Client: Which surface of the target does this minibinder cover?

Consultant: A largely hydrophobic patch formed by two helices and a neighbouring loop, plus a C-terminal tail mixing greasy and acidic residues. The target is the NIF system FeS cluster assembly NifU C-terminal domain-containing protein from the Parcubacteria group. All structures and binding effects here are computed, not measured.

Client: The target sequence is: MSRSQAEIEADIKKALTERIAPMLAVHRGGAEMVSFDHETGILMIRFLGTCVGCPMSTLTLKAGVEQELLDAVPEIQEVRAEGVEEEDLEFIGEE

The starting binder is: HHGRAFREMLRDFRHAIEAFARDPGSEAVFYDLKMHRNFLKNFLRKFGSKMSREDVRAVERIIEMLKRGGPTLEDLEDILRIAERVYEDEIRRQ

Predicted structure:
């Protein structure tokens, strides 16, 4: 099924509001879409606020948010976050 | 530098389980546990072939349960032990 950039972005914003926002709000944080590249499937997000009292690293936070977005929007192939380096996101033994 | 991501994420998972043990009814604690589904999925992708079928199925079950709630503390502690053993084995190999 091929959907337009605008349709995909609407679903991304919906997932951010309905799935991601509740998870981050418990730590007074949030996330927003920066851009989505329809050709590559790469979604760039920006985390908002500070995770006051957050019990997890930025690495774990980004991974958790990524999984929810991948589940919600099939067109997403990869999620990147501003200020989170690719090296920090790699898992042991990745190809 | 190698293994930093796995070590950090395993530590965070342990801390989330400890928080769950202290307050299993907390919505915030459950959301923090839910953040670890990606870690567990990647753990299985990278190390599943080195694990028993029983252990793989146990981790898969917890990944699914974390979508909606329901794992017991015992369930979570069991898969933490599995992940910690794999980490220790990997460190020894390196």

What does H1S do at the binder's N-terminus?

Consultant: Predicted binding is about the same. Neither histidine nor serine holds a lasting contact with the target, and the starting design remains the current lead.

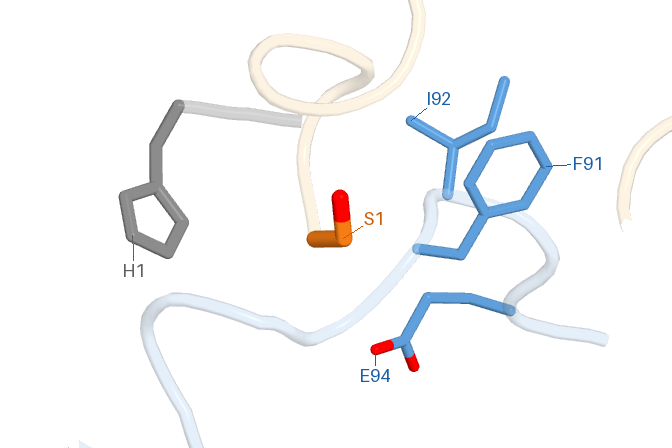
H1S with the old binder overlaid on the new pose: old side chain gray, new orange, and target F91, I92 and E94 blue. Throughout, dashed lines are the polar contacts of just the one model drawn; the description keeps to bonds found in a majority of the models.

Client: And N38A, in the binder's second helix?

Consultant: It comes out roughly level and is not kept. Alanine still rests against target A63 and Q67 but loses asparagine's hydrogen bond to Q67. The salt bridge from binder K34 to target E68 also goes, suggesting neither polar link is essential.

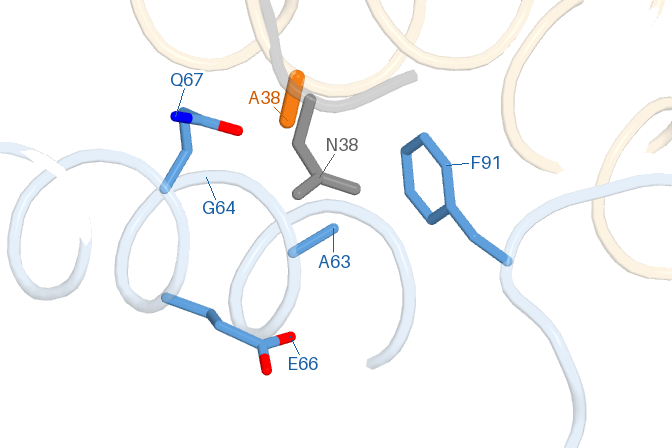
N38A with target A63, G64, E66, Q67 and F91.

Client: What about K34Y, one turn earlier?

Consultant: The modelled interaction gets weaker. Tyrosine trades lysine's salt bridge with target E68 for a hydrogen bond, and lies against target M23 and E68. Despite the added contact, a rigid ring may suit this spot less than a flexible chain.

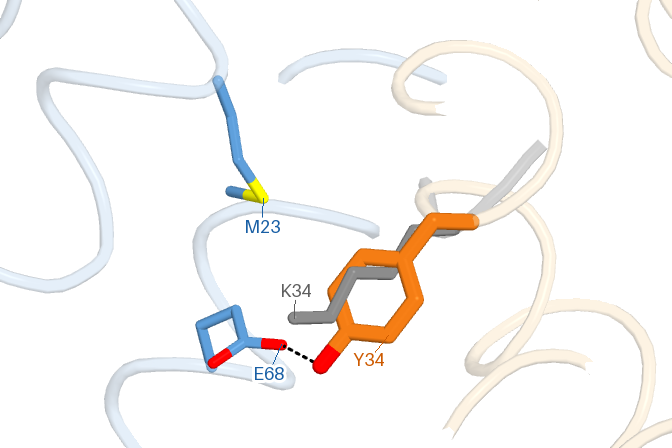
K34Y with target M23 and E68.

Client: How does E8Y fare, in the first helix?

Consultant: This mutant is a poorer predicted binder. Glutamate only grazes target S57, L59 and T60, and tyrosine finds no stable partner, although binder A5 now meets target F91. Bulk may be unwelcome here.

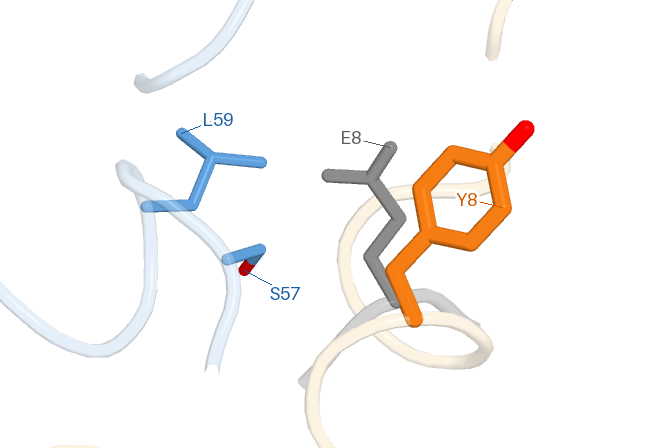
E8Y with target S57 and L59.

Client: What happens with D55K, in the third helix?

Consultant: It comes out ahead in the prediction and becomes the current lead. Neither residue keeps contact with the target, but the pose shifts. Binder E27, M35 and H36 gain target V26, V65 and M56 respectively, while binder F6, D12 and R37 let go of F91, T60 and E68. Reversing the charge might suit this acidic target, though no direct contact explains the gain.

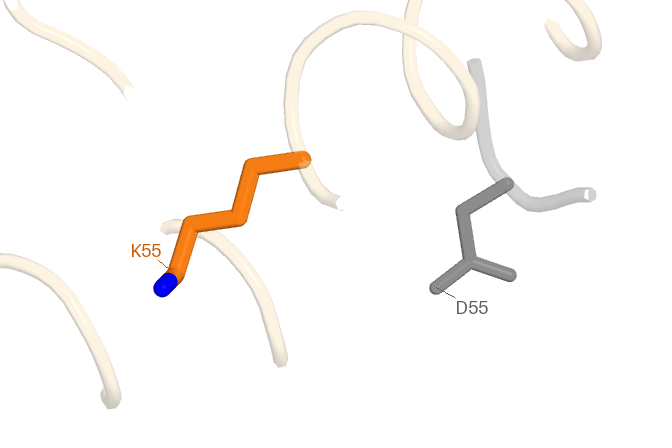
D55K with the old binder overlaid on the new pose and no target residue near enough to draw.

Client: And N42D, in the second helix?

Consultant: The modelled interaction gets much weaker. In the current lead, asparagine hydrogen-bonds to target E66 and Q67. Aspartate still touches target A63, but its side chain cannot donate hydrogen bonds and puts a negative charge beside E66, a likely repulsion. Binder R45 also loses its bond to the backbone of target Q77.

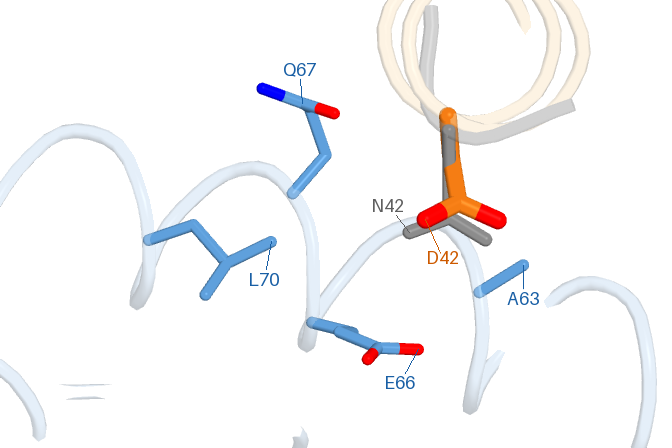
N42D with target A63, E66, Q67 and L70.

Client: What does M35F do, on the same helix?

Consultant: It falls behind in the prediction. Methionine nestles among target M23, M56, L61, G64 and V65. Phenylalanine keeps these and adds L24, while binder R45 again loses target Q77. The pocket probably accommodates a pliable chain more easily than a ring.

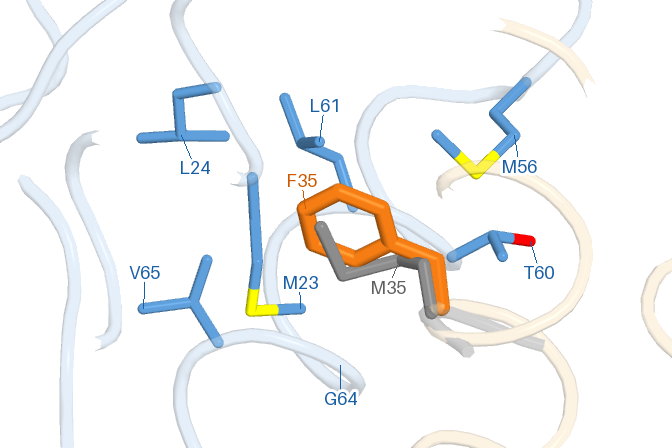
M35F with target M23, L24, M56, T60, L61, G64 and V65.

Client: How about E8G?

Consultant: This is a better predicted binder, so E8G joins D55K in the current lead. Glycine gives up the hydrogen bond that glutamate makes to target S57 in this pose, and binder H36 leaves target M56. However, binder H2 bonds to the backbone of target E90, and binder F6 settles against target L89 and E90. Removing the side chain may help the first helix sit against the tail, consistent with tyrosine's poorer result.

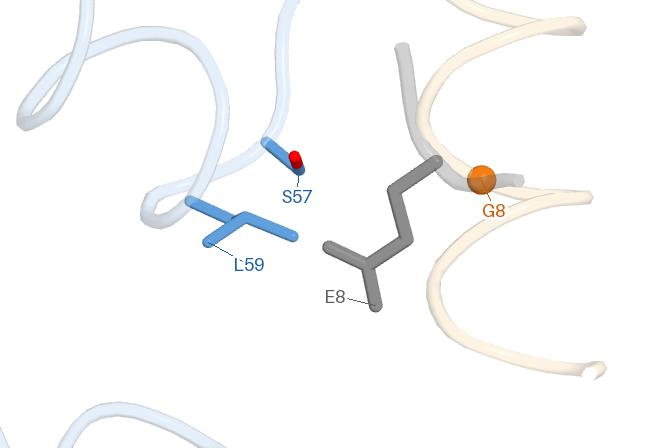
E8G with target S57 and L59.

Client: What comes of F47R, late in the second helix?

Consultant: Predicted binding weakens. Phenylalanine lies against target L89, E90 and F91, whereas arginine finds no lasting hold, and binder F6 loses target L89. Acidic as the tail is, it seems to want a hydrophobic partner here.

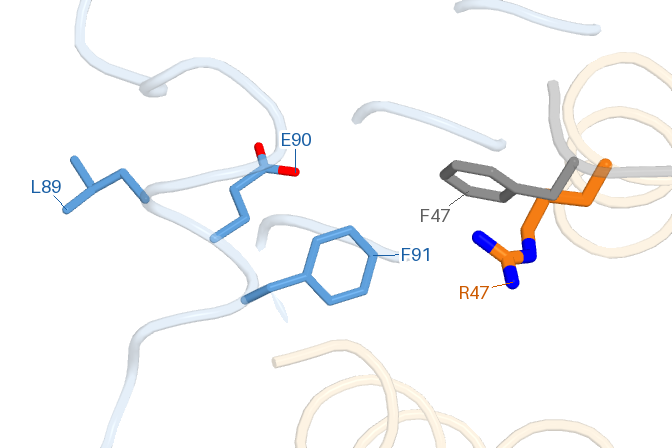
F47R with target L89, E90 and F91.

Client: And H2K, at the start of the first helix?

Consultant: The mutant comes out behind in the prediction. Histidine touches target E90 and I92 and bonds to the E90 backbone; lysine merely brushes E90. Binder R93 also loses target I92 and G93, suggesting a wider loosening of the tail.

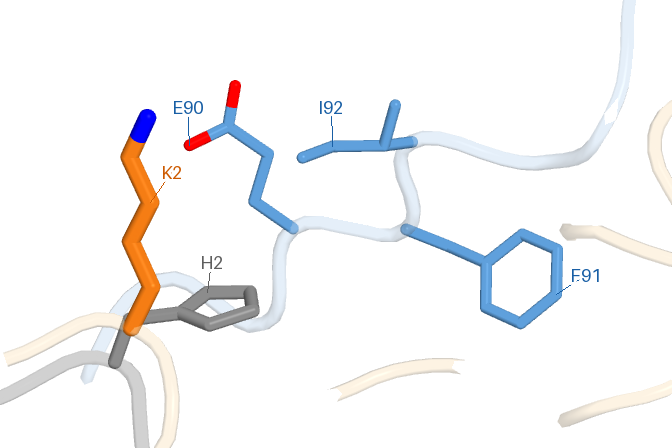
H2K with target E90, F91 and I92.

Client: What about H1S, K34M and Y87F together?

Consultant: The modelled interaction gets stronger, and all three enter the current lead. In the binder's fourth helix, F87 reaches target F91, where the more polar tyrosine had no stable contact. Binder M34 gives up the salt bridge to target E68 and only skims M23, while binder S1 holds nothing. The new aromatic contact is a plausible cause, but these mutations arrive together, so none can take the credit.

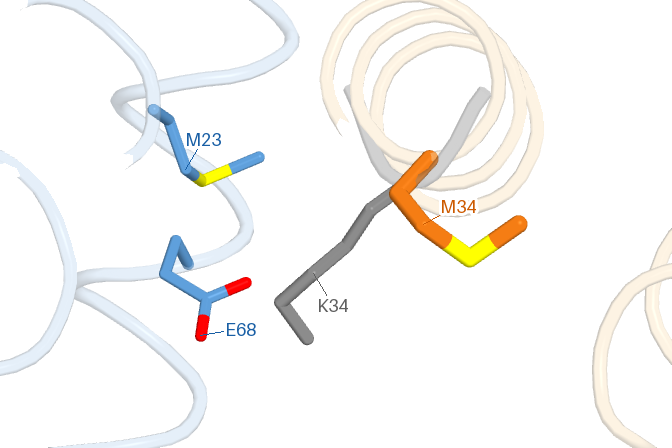
K34M with target M23 and E68.

Client: How does F43I fare, in the second helix?

Consultant: It is a poorer predicted binder. Phenylalanine contacts target L89 and F91; isoleucine meets I92 instead, and binder F39 loses target L89 too. Hydrophobicity alone seems insufficient without the ring's reach and flat face.

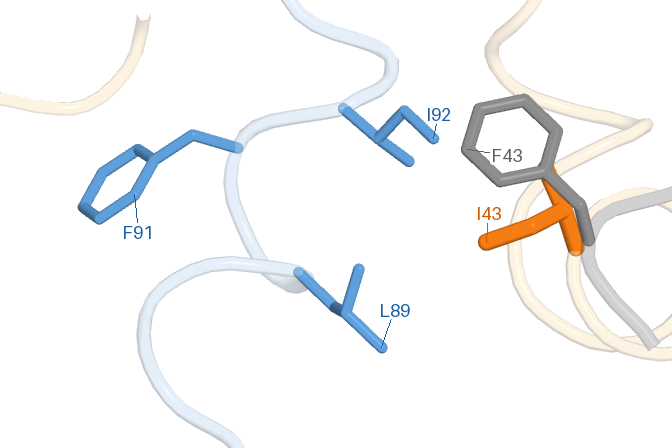
F43I with target L89, F91 and I92.

Client: What does F47R do in this current lead?

Consultant: It comes out far behind in the prediction. Arginine again forfeits the ring's contacts with target L89, E90 and F91, and binder F6 loses target L89 and E90. These phenylalanines may hold the tail cooperatively.

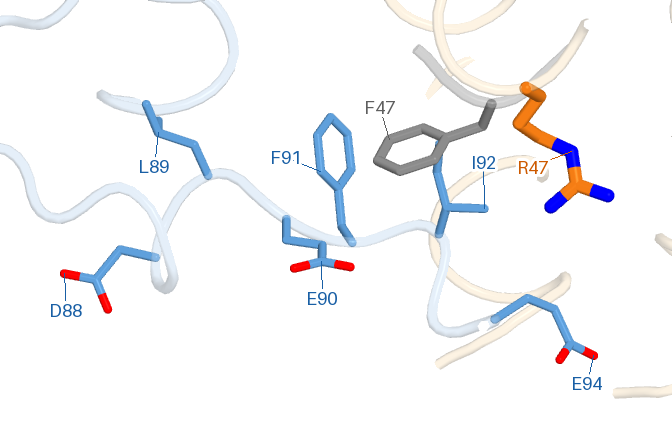
F47R with target D88, L89, E90, F91, I92 and E94.

Client: And I82S, in the fourth helix?

Consultant: The prediction hardly moves, and the current lead stays. Neither isoleucine nor the small, polar serine engages the target, which may explain the tolerance.

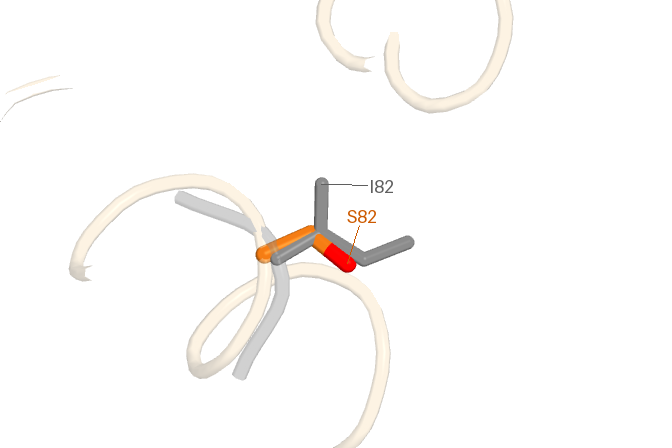
I82S, with no target residue near enough to draw.

Client: What about E77K, on that same helix?

Consultant: Predicted binding is essentially unchanged, so the mutation is not kept. Neither side chain holds the target, though binder F47 picks up target D88. Added positive charge is evidently no general recipe.

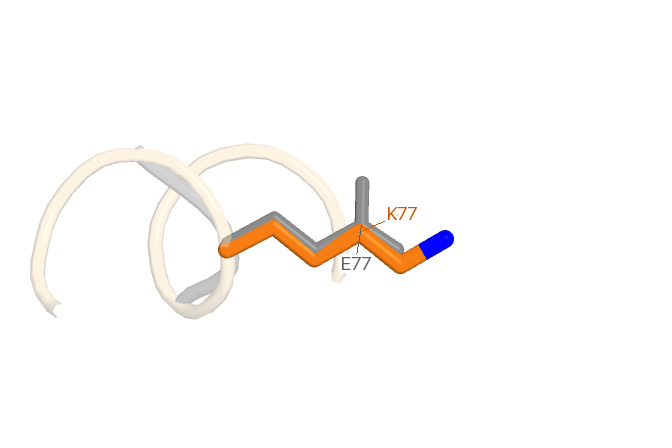
E77K, with no target residue within drawing range.

Client: How do G8E, F47R and I62V fare together?

Consultant: The modelled interaction gets weaker. Binder R47 bonds to the backbone of target F91 but lacks the ring's packing, and binder F39 and F43 both lose target L89. Binder positions 8 and 62 have no lasting contact before or after. Earlier mutants cast suspicion on F47R and G8E, but this one cannot apportion the loss.

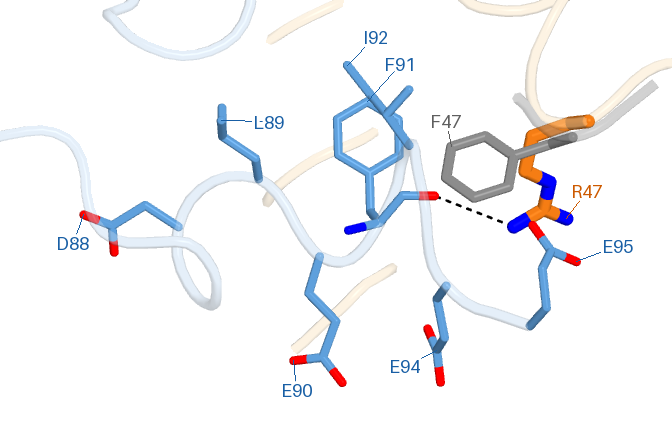
F47R with target D88, L89, E90, F91, I92, E94 and E95.

Client: Which design is best overall?

Consultant: The one carrying H1S, E8G, K34M, D55K and Y87F. It is a far better predicted binder than the start, with a confidently modelled interface. Its sequence is: SHGRAFRGMLRDFRHAIEAFARDPGSEAVFYDLMMHRNFLKNFLRKFGSKMSREKVRAVERIIEMLKRGGPTLEDLEDILRIAERVFEDEIRRQ

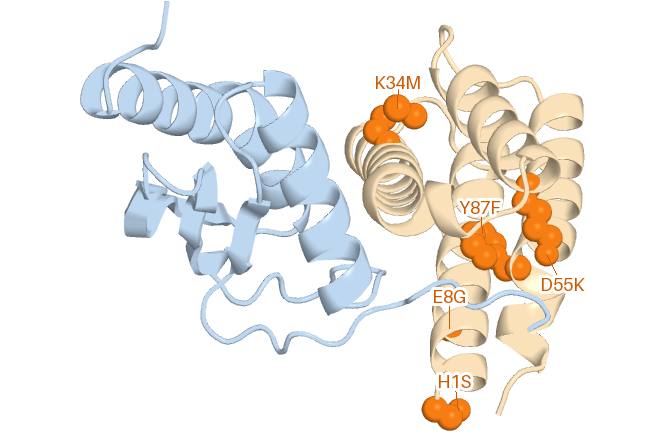
The final complex, target pale blue and binder pale orange, with side chains that differ from the start as orange spheres.

Client: So what does this target want from a binder?

Consultant: The predictions favor two hydrophobic anchors. At the target's helical patch, flexible binder M35 fills the pocket, with Y31 alongside. At the tail, aromatic binder F43 and F47 hold target L89 and F91, supported by binder H2, F6 and F87. The predictions also favor a neutral hydrogen-bond donor at binder position 42, facing target E66 and Q67, along with glycine at binder position 8 and lysine at 55, both apparently acting indirectly.

On the binder, they argue against negative charge at 42, the bulky rings tried at 8, 34 and 35, lysine at 2, and giving up the rings at 43 and 47.